# Designing a minibinder for toxin RelG

The target is the bacterial toxin RelG.

Target sequence: MSCYSVEIASEAAKKIKKFDRETQHLIFSYINRNLRNCPDPRASGKALTGPLRGLWRYRIGDYRLLAEIRDGEMLIIAVDVGHRSQVYSRRK

Starting binder sequence: MSEFEEVNRATPERLVRVIERQLEILLRQGLARPSERSQFVFAAELGADDLRKGRPVGEDLLRFARDFGLSEEEFREALREARAQ

Co-folded model of the target and the binder:
């Protein structure tokens, strides 16, 4: 079976819990409809450059989900999520 | 149509148990990966929160349940078992 599964990393999960419920449902729906069991995780995303090189970005309304794609494991790891105005500027 | 109405009448704790039970079944059968646990937890927390606030379980949770193999009869049976405790 050539389908990707999704893991939500603990730091991303912590951020999701702080969003209002409508945003949480939007994120859940996006993951379930577009990433879970997908054959091509890169089709709906954009590869990032610079300090975030190696990660992929997905647009979920005004929010962005950042992910690592591990082809050897057929796994998408959601490593960060945040509002588009903040998620790229939180490099420590 | 009534296949999902029983979910909306479950207590939050019963819904969480149903979802967790299904995950363990899938893991034993090799039909889910351990890494997918976070999605099941996410689904359970959303559904439980909806029920605690007197809201029906959302369509996105019902779609997720269907996609991980809960048939209508299995779902109803699990809810009946949870209510009997």
């Amino acid at each position: 079976m050539s389908c990707y599964s999704v893991e939500i990393a603990s730091e991303a999960a912590k951020k999701i819990k702080k969003f209002d419920r409508e945003t949480q449902h939007l994120i859940f729906s996006y993951i379930n409809r577009n990433l879970r069991n997908c054959p091509d995780p890169r089709a709906s995303g954009k590869a990032l450059t610079g300090p975030l090189r190696g990660l992929w970005r997905y647009r979920i309304g005004d929010y962005r989900l950042l992910a690592e794609i591990r082809d050897g494991e057929m796994l998408i790891i959601a490593v960060d999520v945040g509002h588009r105005s903040q998620v790229y500027s939180r490099r420590k | 149509m009534s296949e999902f109405e029983e979910v909306n009448r479950a207590t939050p704790e019963r819904l969480v148990r149903v979802i967790e039970r299904q995950l363990e079944i899938l893991l034993r059968q090799g039909l889910a990966r351990p890494s997918e646990r976070s999605q099941f937890v996410f689904a359970a927390e959303l559904g439980a929160d909806d029920l605690r606030k007197g809201r029906p379980v959302g369509e996105d949770l019902l779609r997720f349940a269907r996609d991980f193999g809960l048939s209508e009869e299995e779902f109803r049976e699990a809810l009946r078992e949870a209510r009997a405790q």

All structures and binding outcomes here are computed predictions rather than measurements.

## Round 1: arginine 33 to valine, aspartate 50 to glutamate

Q: Assuming a binder with these mutations were built, would it be predicted to beat the reference, the best design so far?

A: Probably not; it would fall short, and the starting design stays. The binder's loop residue Arg33 hydrogen-bonds to target Ser5 and the backbone of Cys3, Glu73 and Met74, which valine's side chain cannot do. Asp50, on binder helix 3, pairs with target Arg21 and His25. The variant has no reliable placement, so its contacts are unknown.

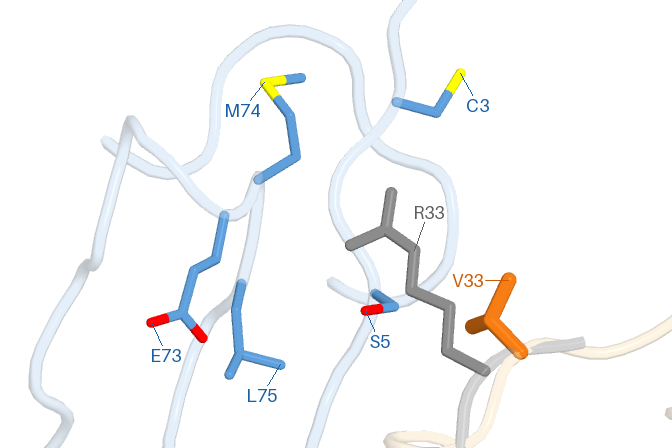
Arginine 33 to valine near target Ser5, Glu73 and Met74, with the old side chain gray, the new one orange and target residues blue. Each close-up shows one of several predicted models, with close polar atoms joined by dashes; only those that persist from model to model count as bonds in the text.

## Round 2: leucine 46 to tyrosine, arginine 55 to glutamate, aspartate 67 to tyrosine

Q: If these mutations were made, would predicted binding suffer?

A: Yes, it would, and the reference stands. Leu46, on helix 3, rests against target Gln24, His25 and Phe28, where tyrosine may be too bulky. Glutamate in loop position 55 would remove a like-charge pairing with target Arg21, while Asp67 on helix 4 only grazes the target. Without a trustworthy pose, the cause stays uncertain.

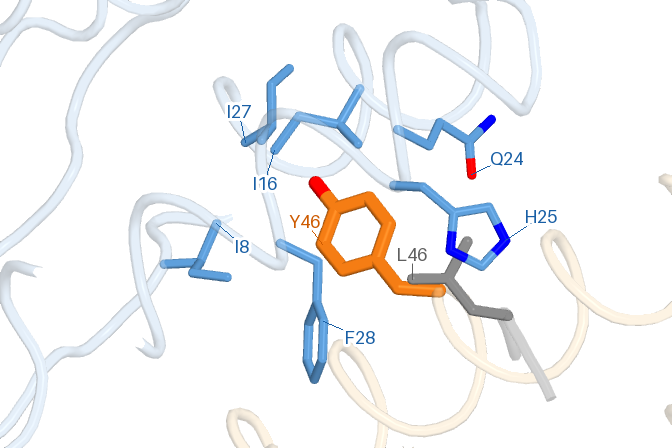
Leucine 46 to tyrosine, overlaid on the earlier pose near target Gln24, His25 and Phe28.

## Round 3: glutamine 39 to glutamate, aspartate 60 to tyrosine, phenylalanine 64 to threonine

Q: Which direction does predicted binding move?

A: Downward, so all three are dropped. In the reference, Gln39 on helix 3 touches target Val6 and Arg36. On helix 4, Asp60 hydrogen-bonds to target His25, and Phe64 covers target Phe28 and Arg36. Losing that acid and ring could be costly, though the variant's placement is too uncertain to tell.

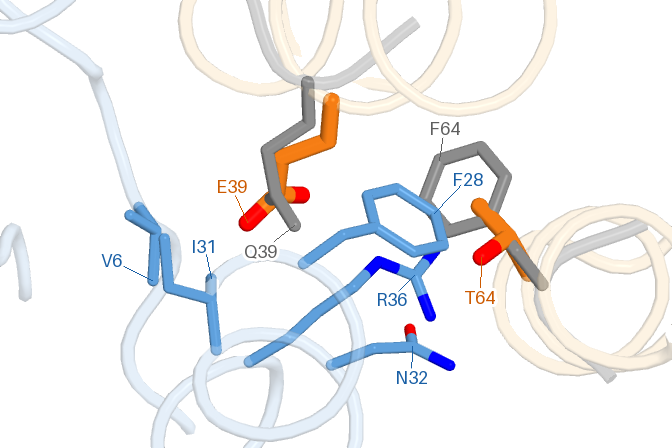
Glutamine 39 to glutamate and phenylalanine 64 to threonine, overlaid on the earlier pose near target Val6, Phe28 and Arg36.

## Round 4: glutamate 36 to lysine, arginine 55 to alanine

Q: Judge this variant: does predicted binding drop?

A: Yes, it drops, and the starting design remains. Glu36, on helix 3, lies against target Ser5, and Arg55 against target Arg21. Lysine might be repelled by the target's nearby Arg36, and alanine may give up useful packing, but no dependable pose emerges to check either idea.

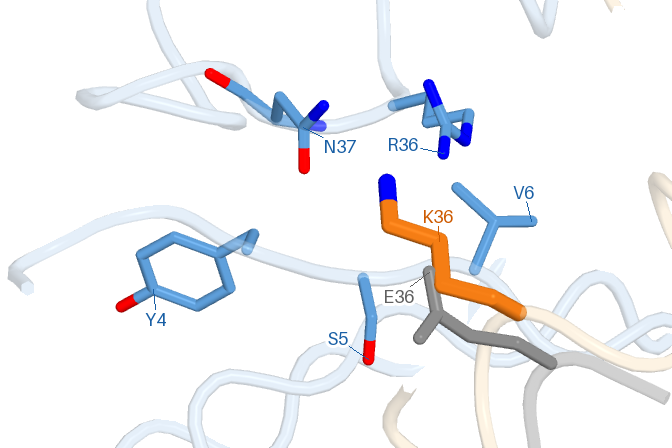
Glutamate 36 to lysine, overlaid on the earlier pose near target Ser5 and Arg36.

## Round 5: glutamine 39 to leucine, arginine 66 to alanine

Q: Would this variant be expected to beat the reference?

A: Most likely, yes, and it becomes the new reference. Leu39 trades target Val6 for Phe28 and Ile31 while still touching target Arg36, plausibly a good fit for a nonpolar side chain in this design. Position 66, on helix 4, has no lasting contact either way, but its contribution cannot be separated.

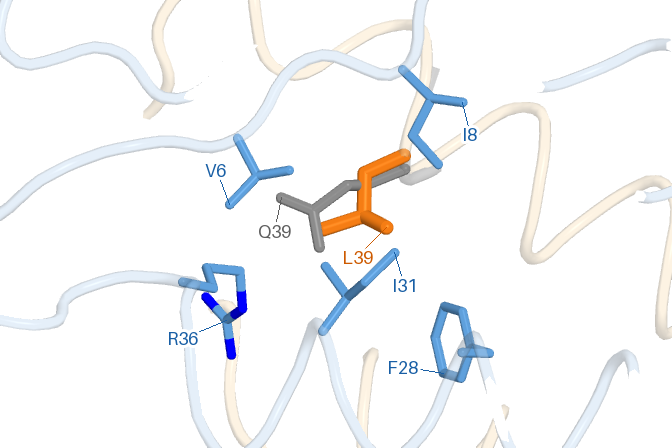
Glutamine 39 to leucine near target Phe28, Ile31 and Arg36.

## Round 6: glutamate 36 to aspartate, phenylalanine 42 to leucine

Q: Would these mutations hurt predicted binding?

A: No, it would actually improve, and both carry forward. The shorter Asp36 lets go of target Ser5. Leu42, on helix 3, keeps phenylalanine's contacts with target Ile8, Ile16 and Phe28 but loses Gln24 and Ile27. Binder Leu39, Glu45 and Leu61 gain packing on target Ile8, Lys17 and His25 respectively, so smaller side chains may let the binder settle differently.

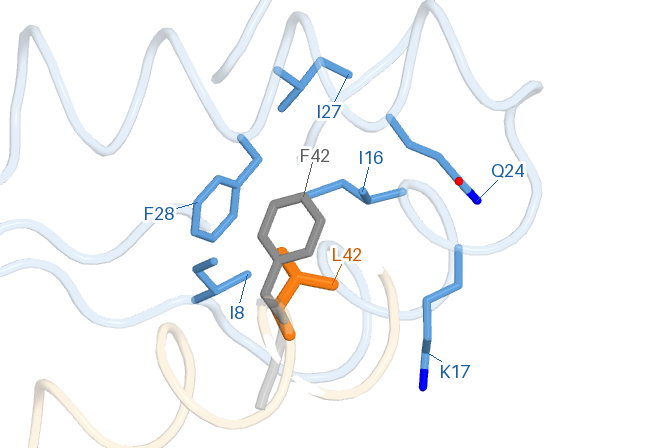
Phenylalanine 42 to leucine near target Ile8, Ile16 and Phe28.

## Round 7: proline 56 to alanine, leucine 61 to methionine

Q: Which way does computed binding move?

A: Downward; the reference holds. Loop residue Pro56 brushes target Arg21, and Leu61 on helix 4 leans on target His25 and Phe28. Neither replacement keeps a stable contact, and binder Leu42 loses target Ile8. Removing proline may also loosen the loop.

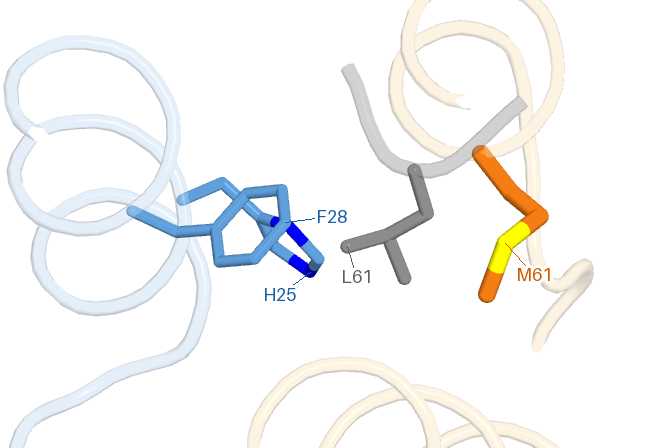
Leucine 61 to methionine near target His25 and Phe28.

## Round 8: isoleucine 19 to valine, aspartate 36 to glutamate

Q: Judge this pair: does modelled binding drop?

A: Yes, it drops, and neither is kept. Glu36 reaches target Ser5 and forms a salt bridge with target Arg36, contacts that Asp36 lacks, but binder Leu42 slips off target Phe28. That nonpolar packing may be worth more than the charge pair. Position 19, on helix 2, stays off the interface, though it could affect the fold.

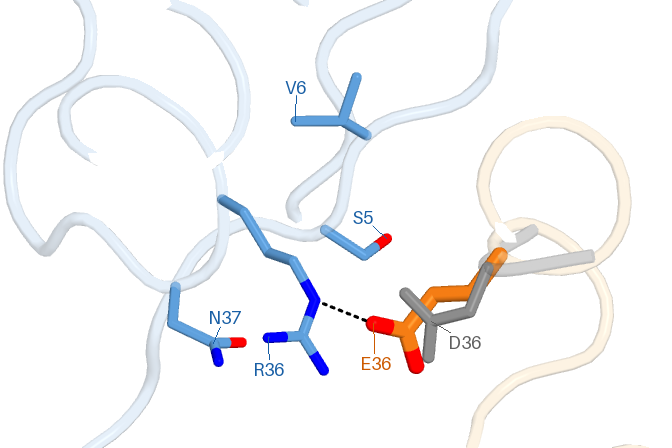
Aspartate 36 to glutamate near target Ser5 and Arg36.

## Round 9: leucine 46 to serine, aspartate 50 to glutamine

Q: If built, would this variant be predicted to outdo the reference?

A: Probably not; it would fall short and is set aside. Ser46 hydrogen-bonds to target Gln24 and still touches Phe28, but offers less nonpolar surface than leucine. Neutral Gln50 merely rests on target Arg21, losing the salt bridge and the bond to target His25. Binder Asp60 and Leu61 also leave that histidine, and these losses probably outweigh new contacts with target Arg36.

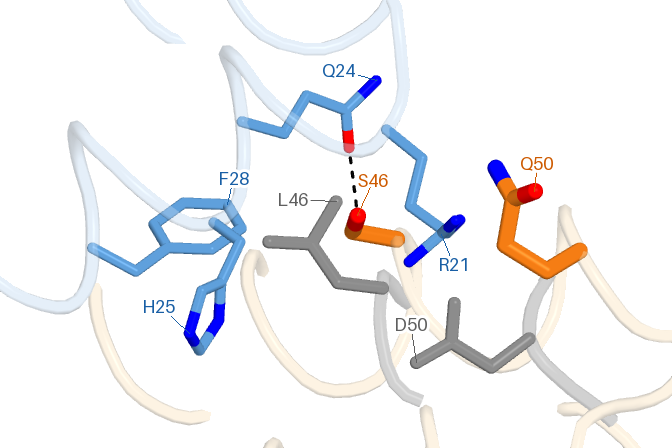
Leucine 46 to serine and aspartate 50 to glutamine near target Arg21, Gln24, His25 and Phe28.

## Round 10: arginine 33 to tryptophan, leucine 46 to methionine

Q: Would binding be expected to suffer?

A: Yes, so the reference is unchanged. Trp33 loses arginine's contact with target Ser5. Met46 keeps target Gln24 and Phe28 and adds His25, yet binder Leu42 leaves target Phe28 and Asp50 loses its bond to target His25. New bonds to the target's strand at Val6 and Glu7 apparently do not compensate.

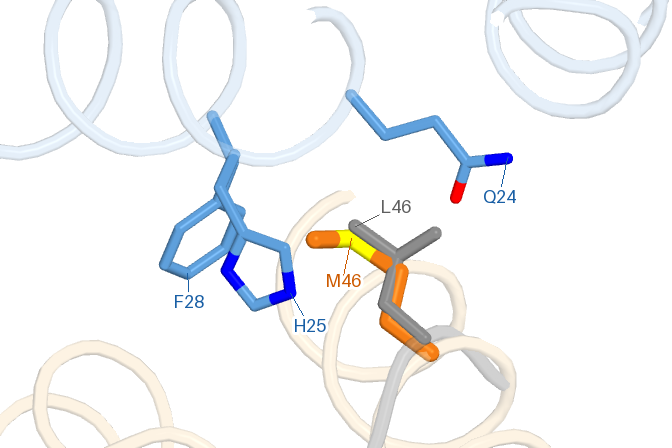
Leucine 46 to methionine near target Gln24, His25 and Phe28.

## Round 11: alanine 10 to leucine, leucine 42 to glutamine

Q: In which direction does predicted binding go?

A: Upward, making this the reference. Gln42 keeps target Ile8 but gives up Ile16 and Phe28, and loop position 10 has no lasting contact before or after. Binder Arg33 and Asp36 gain hydrogen bonds to target Glu73's backbone and Ser5 respectively, while Asp67 loses a salt bridge to target Arg36. These mixed changes do not clearly explain the gain.

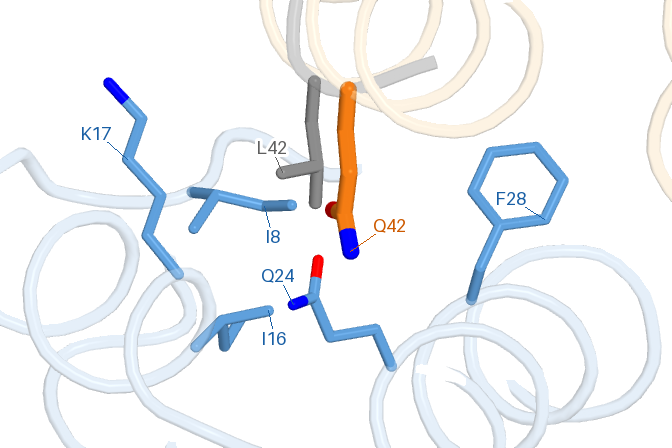
Leucine 42 to glutamine near target Ile8, Ile16 and Phe28.

## Round 12: serine 35 to arginine, leucine 39 to glutamine

Q: Judge this variant: does computed binding fall?

A: Yes, steeply, and it is discarded. Ser35, on helix 3, hydrogen-bonds to target Ser5, where arginine may not fit. Leu39 contacts target Ile8, Phe28 and Ile31, and replacing it leaves both 39 and 42 polar beside that nonpolar patch. With no credible pose, both explanations remain guesses.

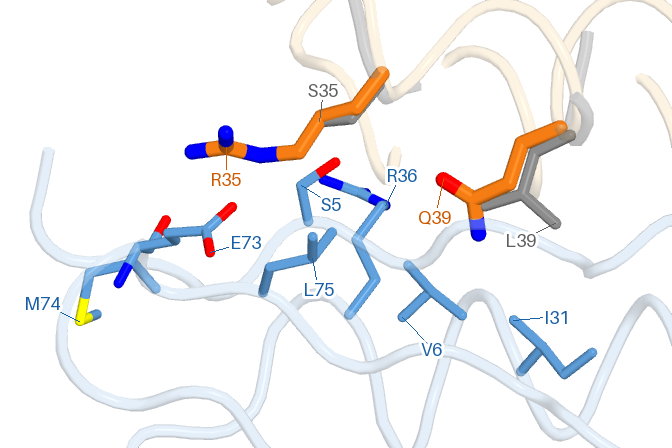
Serine 35 to arginine and leucine 39 to glutamine, overlaid on the earlier pose near target Ser5, Val6 and Ile31.

## Round 13: leucine 39 to glutamine, glutamine 42 to leucine, leucine 61 to valine

Q: Assuming this variant were built, would it be predicted to beat the reference?

A: Most likely, yes, and all three carry forward. Gln39 gives up target Phe28 but keeps Ile8 and Ile31 and hydrogen-bonds to Val6's backbone. Leu42 recovers target Ile16 and Phe28, and Leu46 regains that ring too. Val61 only skims target His25 and Phe28, which leucine covered. Compared with round 12, this suggests glutamine works at 39 when Ser35 and a nonpolar 42 accompany it.

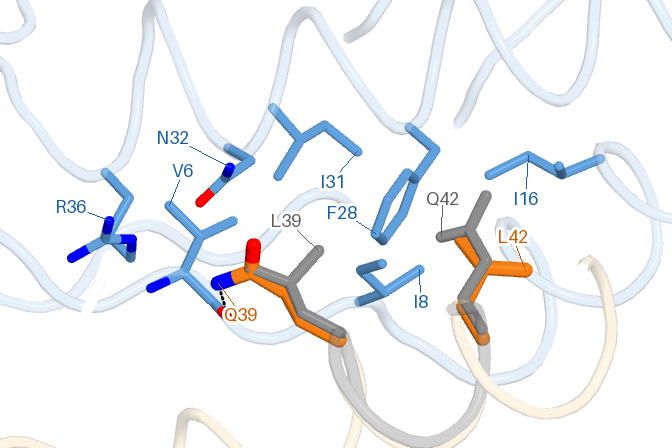
Leucine 39 to glutamine and glutamine 42 to leucine near target Val6, Ile8, Ile16 and Phe28.

## Round 14: glutamate 20 to methionine, leucine 46 to isoleucine, glutamate 74 to aspartate

Q: If these mutations were made, would modelled binding suffer?

A: Yes, badly; the reference stays. Ile46 touches target Gln24, His25 and Phe28, just as leucine does, and positions 20 (helix 2) and 74 (helix 5) remain off the interface. Binder Asp36 and Gln39 lose their bonds to target Ser5 and Val6, but other contacts form, leaving the size of the drop unexplained.

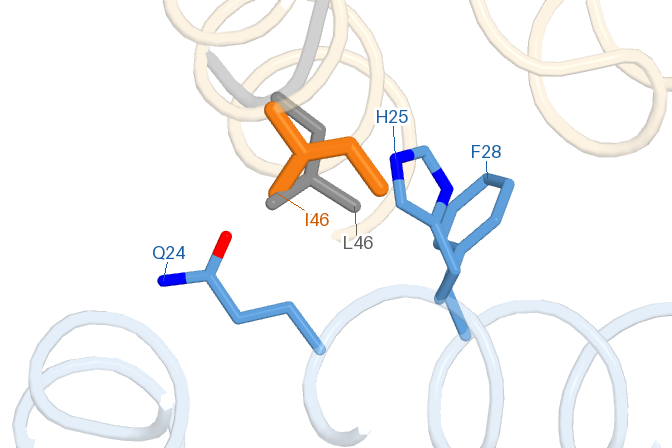
Leucine 46 to isoleucine near target Gln24, His25 and Phe28.

## Round 15: alanine 43 to serine, aspartate 60 to threonine, arginine 63 to tyrosine

Q: Where does predicted binding move?

A: Sharply downward, so none is kept. On helix 3, polar Ser43 hardly reaches target Phe28, which alanine presses against. Thr60 keeps Phe28 and the hydrogen bond to target His25 but no longer packs against that histidine. Tyr63, on helix 4, loses a faint contact with target Arg33. Binder Leu46 and Asp50 also release target His25, suggesting a weaker hold on this helix.

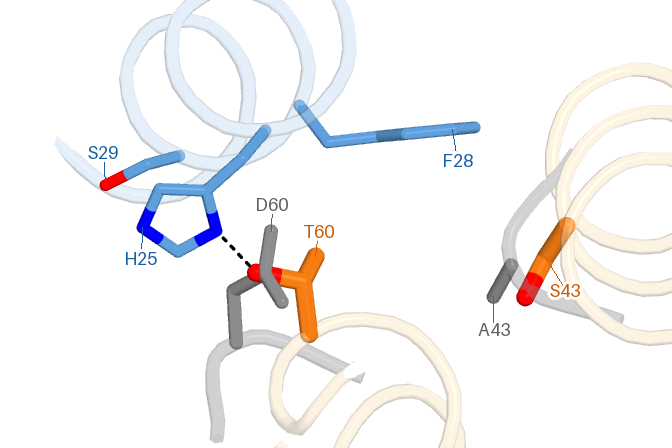
Alanine 43 to serine and aspartate 60 to threonine near target His25 and Phe28.

## Round 16: leucine 15 to isoleucine, glutamine 22 to leucine, aspartate 60 to threonine

Q: Judge this combination: is binding expected to drop?

A: Yes, it drops, and the reference holds. Positions 15 and 22, on helix 2, make no lasting target contact either way. Thr60 abandons aspartate's contacts with target His25 and Phe28 and just grazes Arg21. Binder Ser38 and Gln39 lose contacts with the target's strand, suggesting a shifted pose that any of the mutations could cause.

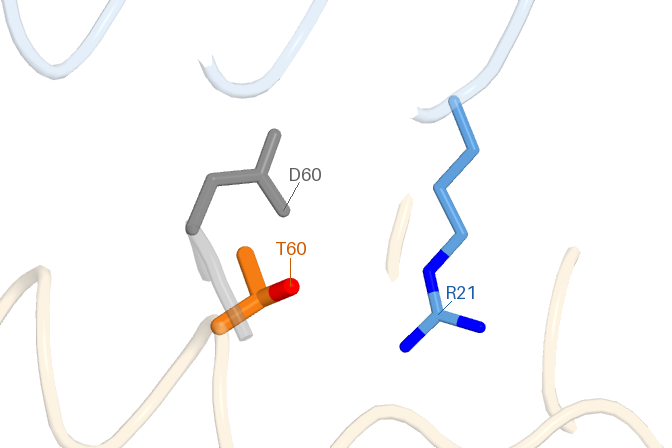
Aspartate 60 to threonine near target Arg21, with the old binder overlaid on the new pose.

## What RelG wants from a binder

The best design comes from round 13 and is predicted to bind far better than the start, with a confidently modelled interface. It carries Leu10, Asp36, Leu42, Val61 and Ala66, with position 39 back to glutamine.

Final binder sequence: MSEFEEVNRLTPERLVRVIERQLEILLRQGLARPSDRSQFVLAAELGADDLRKGRPVGEDVLRFAADFGLSEEEFREALREARAQ

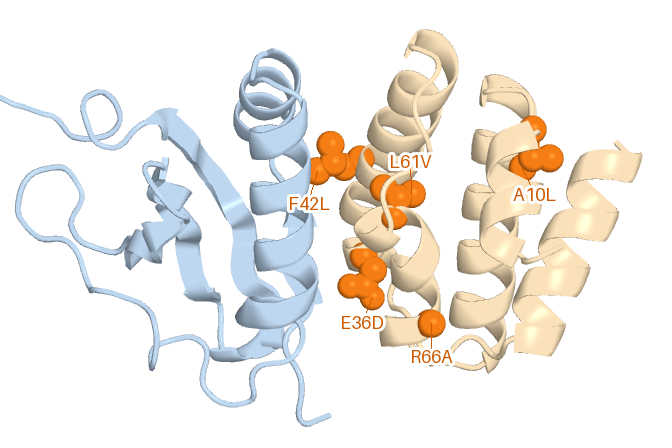
The final complex, with the target pale blue, the binder pale orange and side chains that differ from the start as orange spheres.

The predictions favor nonpolar cover for target Ile8, Ile16 and Phe28, supplied by binder Leu42, Ala43, Leu46 and Phe64, although glutamine is tolerated at 42 alongside Leu39. Along the target's strands they favor hydrogen-bonding side chains: binder Arg33, Ser35, Asp36, Ser38 and Gln39. Acids suit the basic rim, with binder Glu45 facing target Lys17, Asp50 facing Arg21 and His25, Asp60 facing His25, and Asp67 facing Arg33.

Because mutations always come in groups, the cautions are tentative. The predictions disfavor replacing binder Arg33, Leu46, Asp50 or Asp60, placing a bulky residue at 35 or lysine at 36, and gaining polar contacts at the cost of packing on target Phe28.